Interviewer: The target is 2-C-methyl-D-erythritol 2,4-cyclodiphosphate synthase from Enterococcus faecalis: MIRIGQGFDVHQLVPQRPLIIGGVTLPYEKGLLGHSDADVLTHAIIDAILGAAGLGDIGQLFPETDPQFKNANSVNLLKKVNEKVGRSGFTIGNIDCTILAEEPKMSPYLAEMKKNLAASCHLAVTQVNIKATTMETMGFVGKKEGIGAIAVALLEK

The starting minibinder is: GDDDDGFLTAKEVNERASKIMEAANKILDSDDDDDDDGERRKLMAIVVAVAVSTFLTIYFMMMPHQ

Designer: Every structure and every verdict on binding here comes from computation rather than measurement.

Interviewer: The first candidate is F60V. The binder's Phe60 rests against the target's Phe8 and Phe140. What does valine do?

Designer: The modelled interaction gets weaker, so the starting design stays. The binder can't be placed reliably, which suggests valine is too short to bridge the two target rings.

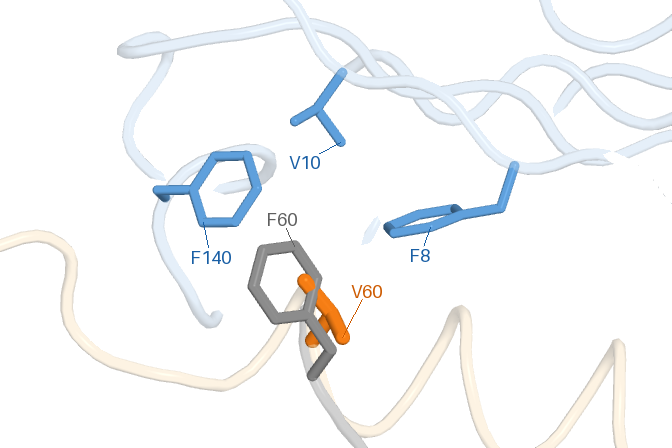
F60V near the target's Phe8, Val10 and Phe140, with the old side chain gray, the new one orange and target residues blue. Here and below, any dashes link polar atoms that lie close in one sampled model; the discussion ignores those that don't recur across predictions.

Interviewer: What about A10K+N14K+F60Y? The binder's Ala10 grazes target Phe8 and Val10, its Asn14 hydrogen-bonds to the Phe8 backbone, and its Phe60 meets those two rings.

Designer: This comes out far ahead in the prediction and becomes the running best. Both lysines form salt bridges with target Asp9. Binder Lys14 also pairs with target Asp47 and keeps the backbone bond, while binder Lys10 and Tyr60 reach target Val10. Complementing the acidic patch probably helps, though no edit is isolated.

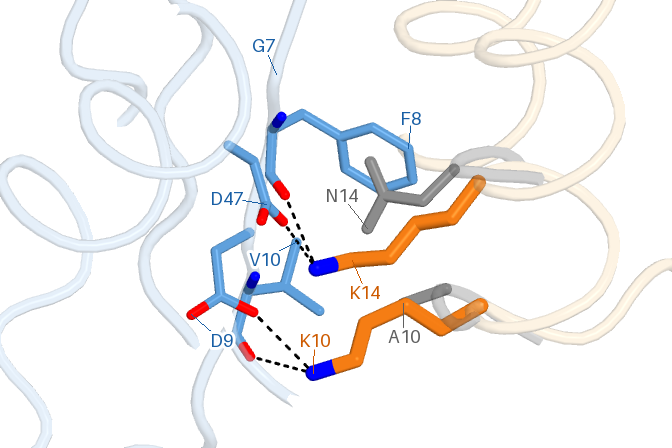
N14K and A10K beside the target's Phe8, Asp9, Val10 and Asp47.

Interviewer: And I58W? Ile58, in the binder's second helix, touches target Ile150.

Designer: The prediction is about level, so isoleucine stays. Tryptophan leans on target Met135 instead, apparently trading one hydrophobic contact for another.

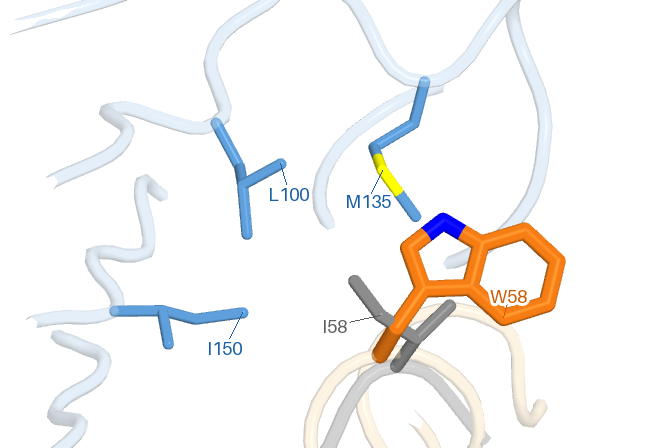
I58W with the target's Leu100, Met135 and Ile150.

Interviewer: K14L+M21Y+N25L alters the binder's first helix. Its Lys14 holds the acidic patch, its Met21 covers target Ile4 through Gln6, and its Asn25 hydrogen-bonds to the Ile4 backbone. What happens?

Designer: The modelled interaction gets far weaker, and the edits are dropped. No dependable arrangement emerges to explain it. Leucine side chains can't form salt bridges or hydrogen bonds, and tyrosine may crowd the target strand, so any of the three could contribute.

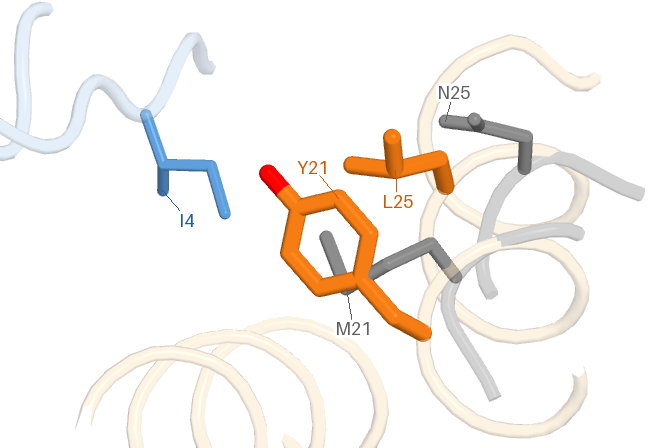
N25L and M21Y near target Ile4, with the old binder laid onto the new pose.

Interviewer: How does H65F fare? His65, in the binder's tail, lies against target Phe140.

Designer: It comes out ahead in the prediction and joins the running best. Phenylalanine keeps that contact and adds target Gln12, while binder Met61 regains target Phe8. A less polar ring probably suits this aromatic neighbourhood.

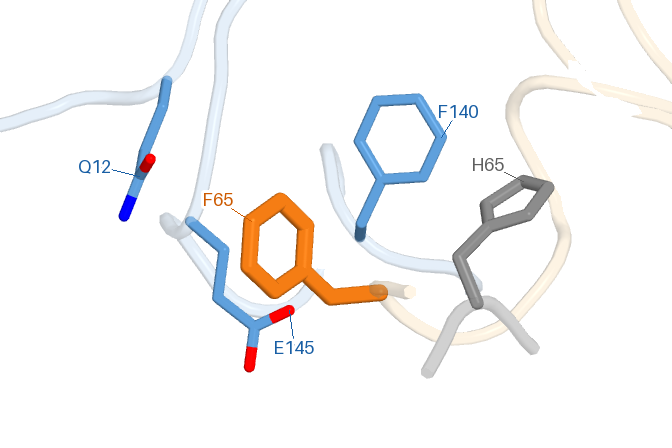
H65F among the target's Gln12, Phe140 and Glu145.

Interviewer: Then L28M+F65W? The binder's Leu28 skims target Ile2, Arg3 and Ile4, and its Phe65 sits on target Gln12 and Phe140.

Designer: Little changes in the prediction, and neither edit is kept. Tryptophan extends to target Val10 and His11, while methionine only brushes target Ile2. Losses elsewhere, including binder Val50 against target Val152, may offset the larger ring's reach.

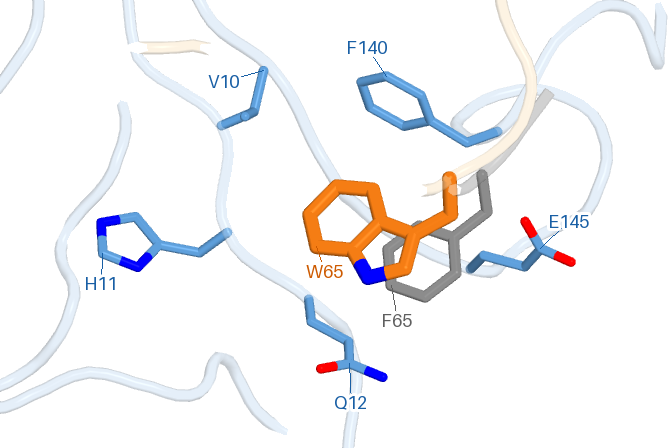
F65W with the target's Val10, His11, Gln12 and Phe140.

Interviewer: Next is E12D+S53T+M63Q. The binder's Glu12 has no lasting contact, its Ser53 touches target Gln6, and its Met63 shares a backbone hydrogen bond with target Phe140.

Designer: The modelled interaction gets stronger, and all three carry forward. Their contacts stay the same, so they don't explain the gain. Threonine's extra methyl might fit more snugly, but that is a guess.

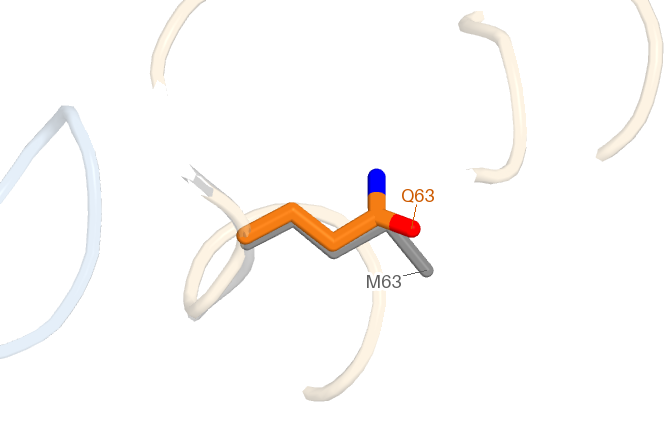
M63Q on the binder, with no target residue close enough to draw.

Interviewer: What of V50Y+T57F+P64F? The binder's Val50 meets target Val152, and its Pro64 grazes target Phe140. Its Thr57 hydrogen-bonds to target Gln6 and nestles against Phe8 and Ile150.

Designer: That candidate falls far behind in the prediction and is discarded. All three rings find contacts, with tyrosine bonding to the backbone of target Ala153. But position 57 loses its hydrogen bond, and binder Tyr60 leaves target Phe140. The combined bulk plausibly unseats the second helix.

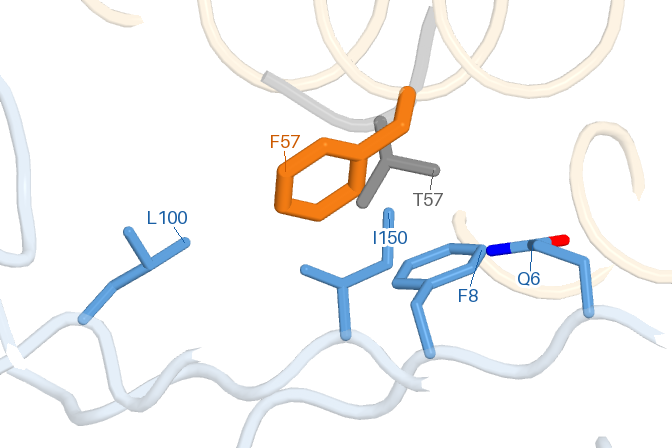
T57F amid the target's Gln6, Phe8, Leu100 and Ile150.

Interviewer: And K14M+F65Q? The binder's Lys14 bonds to target Asp47 and the Phe8 backbone, while its Phe65 touches target Gln12, Phe140 and Glu145.

Designer: The modelled interaction is weaker, so the running best holds. Methionine still touches target Phe8 but makes neither polar bond, and glutamine retains only target Phe140. Either loss could be responsible.

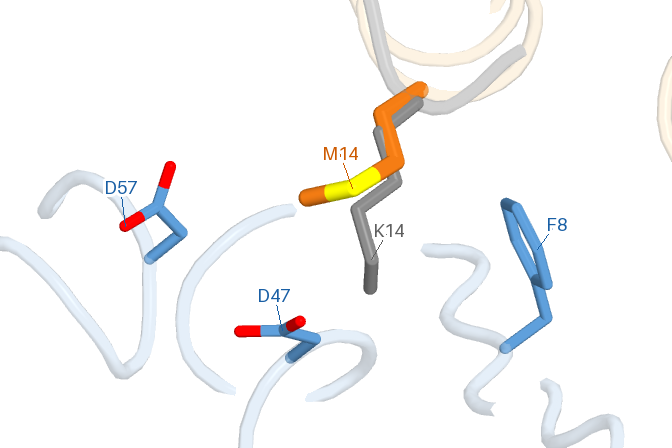
K14M near the target's Phe8, Asp47 and Asp57.

Interviewer: Consider Y60M+P64Y+F65K. Binder Tyr60 spans target Phe8, Val10 and Phe140. The binder's Pro64 brushes that last ring, and its Phe65 lies against it.

Designer: It comes out behind in the prediction, and nothing is kept. Binder Tyr64 gains packing and a hydrogen bond to target Glu145, but the methionine misses target Val10 and the lysine finds no stable partner. Giving up two aromatic rings seems to cost more than the new one returns.

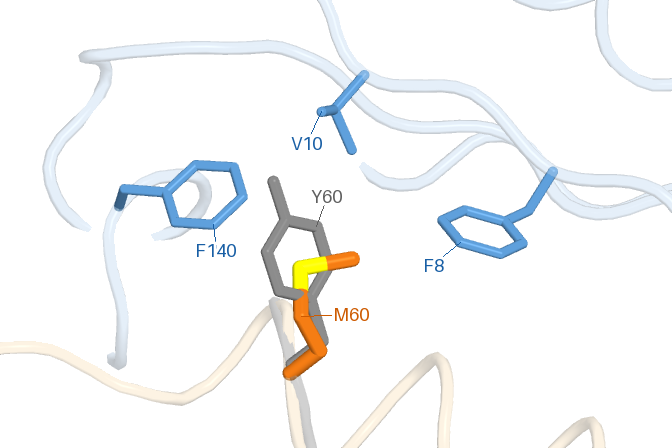
Y60M beside the target's Phe8, Val10 and Phe140.

Interviewer: What does T57F do alone, replacing the threonine that bonds to target Gln6 and touches Phe8 and Ile150?

Designer: It makes the modelled interaction weaker, so threonine stays. The ring touches all three residues but can't make the hydrogen bond. Binder Thr53 picks up a bond to target Gln6 without rescuing the design, which suggests size matters too.

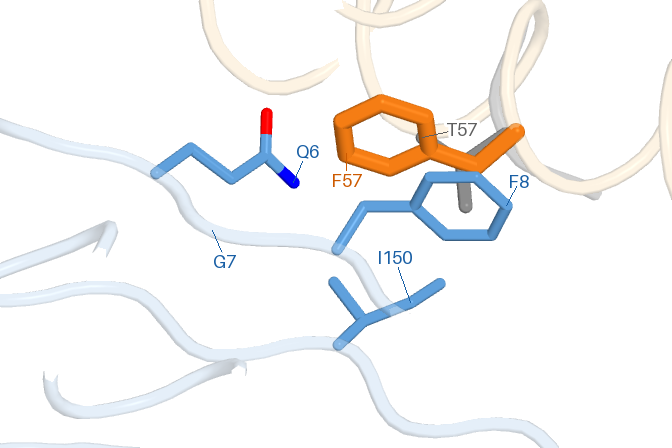
T57F with the target's Gln6, Gly7, Phe8 and Ile150.

Interviewer: How about A17N+D35G? The binder's Ala17 just reaches target Gln6, and its loop residue Asp35 has no regular partner on the target.

Designer: The pair comes out slightly ahead in the prediction and enters the running best. Asparagine hydrogen-bonds to target Gln6, while glycine makes no lasting contact. Pairing the two amides may explain the small gain, though the loop edit could contribute.

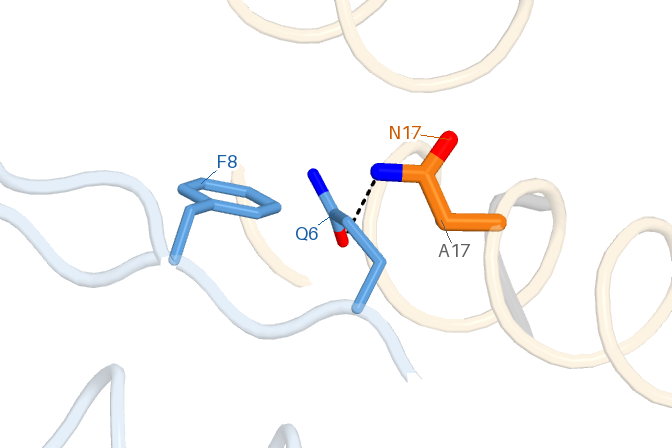
A17N near the target's Gln6 and Phe8.

Interviewer: Now V13Y+T57K+M62L. The binder's Val13 touches target Phe8, its Thr57 bonds to target Gln6, and its Met62 lies against target Met135 and Met138.

Designer: The modelled interaction gets much weaker, and the edits are set aside. Those contacts all survive, and lysine adds a bond to the backbone of target Gly7. However, binder Leu28 and Ile58 lose their packing. Larger residues at 13 or 57 may displace the helices, or lysine's charge may sit poorly among hydrophobic neighbours.

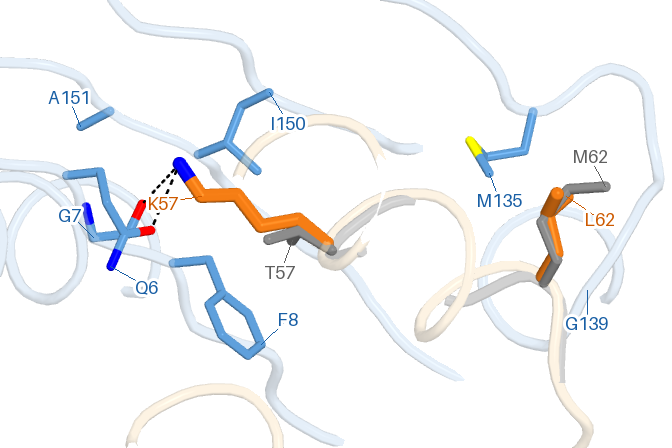
T57K and M62L with the target's Gln6, Gly7, Phe8, Met135 and Ile150.

Interviewer: And D31E? Asp31 is in the binder's loop, without any persistent target contact.

Designer: The prediction is essentially unchanged, and aspartate stays. Glutamate carries the same charge and doesn't engage the target either, which is probably why.

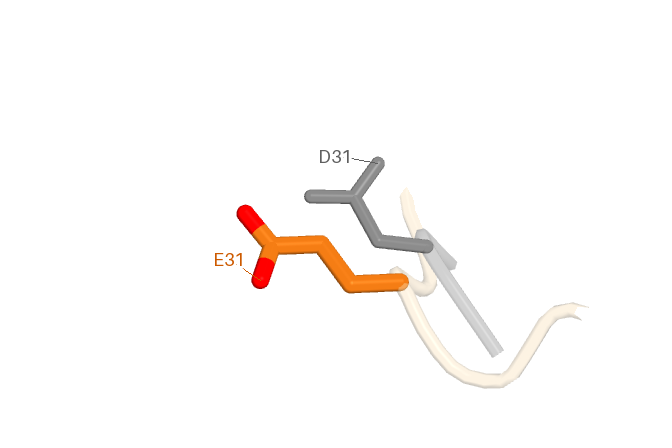
D31E on the binder, with no target residue near enough to show.

Interviewer: What happens with T53Q, where binder Thr53 rests on target Gln6?

Designer: It lands far behind in the prediction and is dropped. Glutamine still touches Gln6, but binder Met21 loses that residue, and binder Asn25 loses its packing and backbone bond with target Ile4. The longer side chain may pry the first helix away from the target strand.

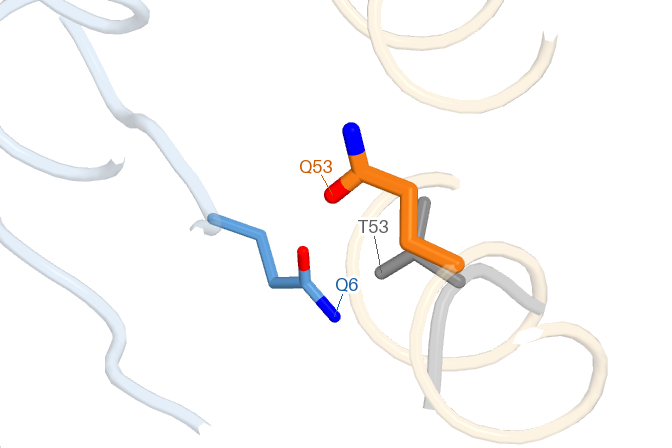
T53Q beside target Gln6.

Interviewer: Which design is best overall?

Designer: The one carrying A10K+E12D+N14K+A17N+D35G+S53T+F60Y+M63Q+H65F. It comes out far ahead of the start in the prediction, with a confidently modelled interface: GDDDDGFLTKKDVKERNSKIMEAANKILDSDDDDGDDGERRKLMAIVVAVAVTTFLTIYYMMQPFQ

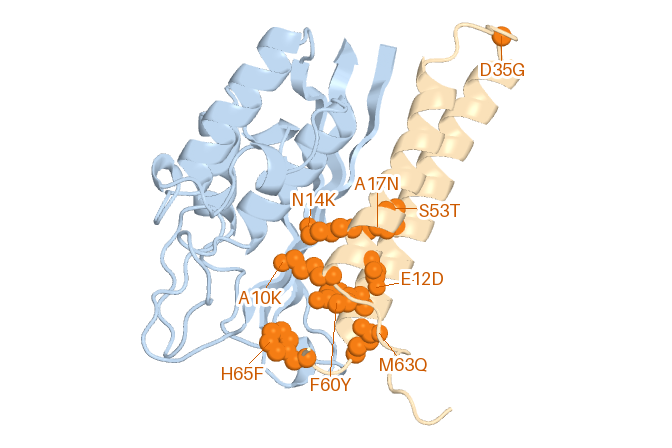
The final complex, with the target pale blue, the binder pale orange and side chains that differ from the start as orange spheres.

Interviewer: So what does this target want from a binder?

Designer: The predictions favor a first helix that follows the target's N-terminal strand with polar bonds. Binder Lys10 and Lys14 pair with target Asp9 and Asp47, and binder Asp29 with target Arg3. The binder's Lys14 and Asn25 bond to the strand's backbone, its Asn17 bonds to target Gln6, and its Val13, Met21 and Leu28 supply hydrophobic packing.

On the second helix, they favor small side chains such as threonine at binder positions 53 and 57, facing target Gln6. Further along, they favor aromatic rings at 60 and 65 around target Phe140, with binder Met61 and Met62 covering nearby hydrophobic surface. Many of these preferences rest on combined edits or on contacts alone.

The clearest things to avoid are valine at 60, glutamine at 53 and phenylalanine at 57, each of which weakens the modelled interaction alone. Combined edits also argue against a hydrophobic residue at 14 or a flexible polar one at 65. Added bulk appears to gain little when it disturbs the packing already in place.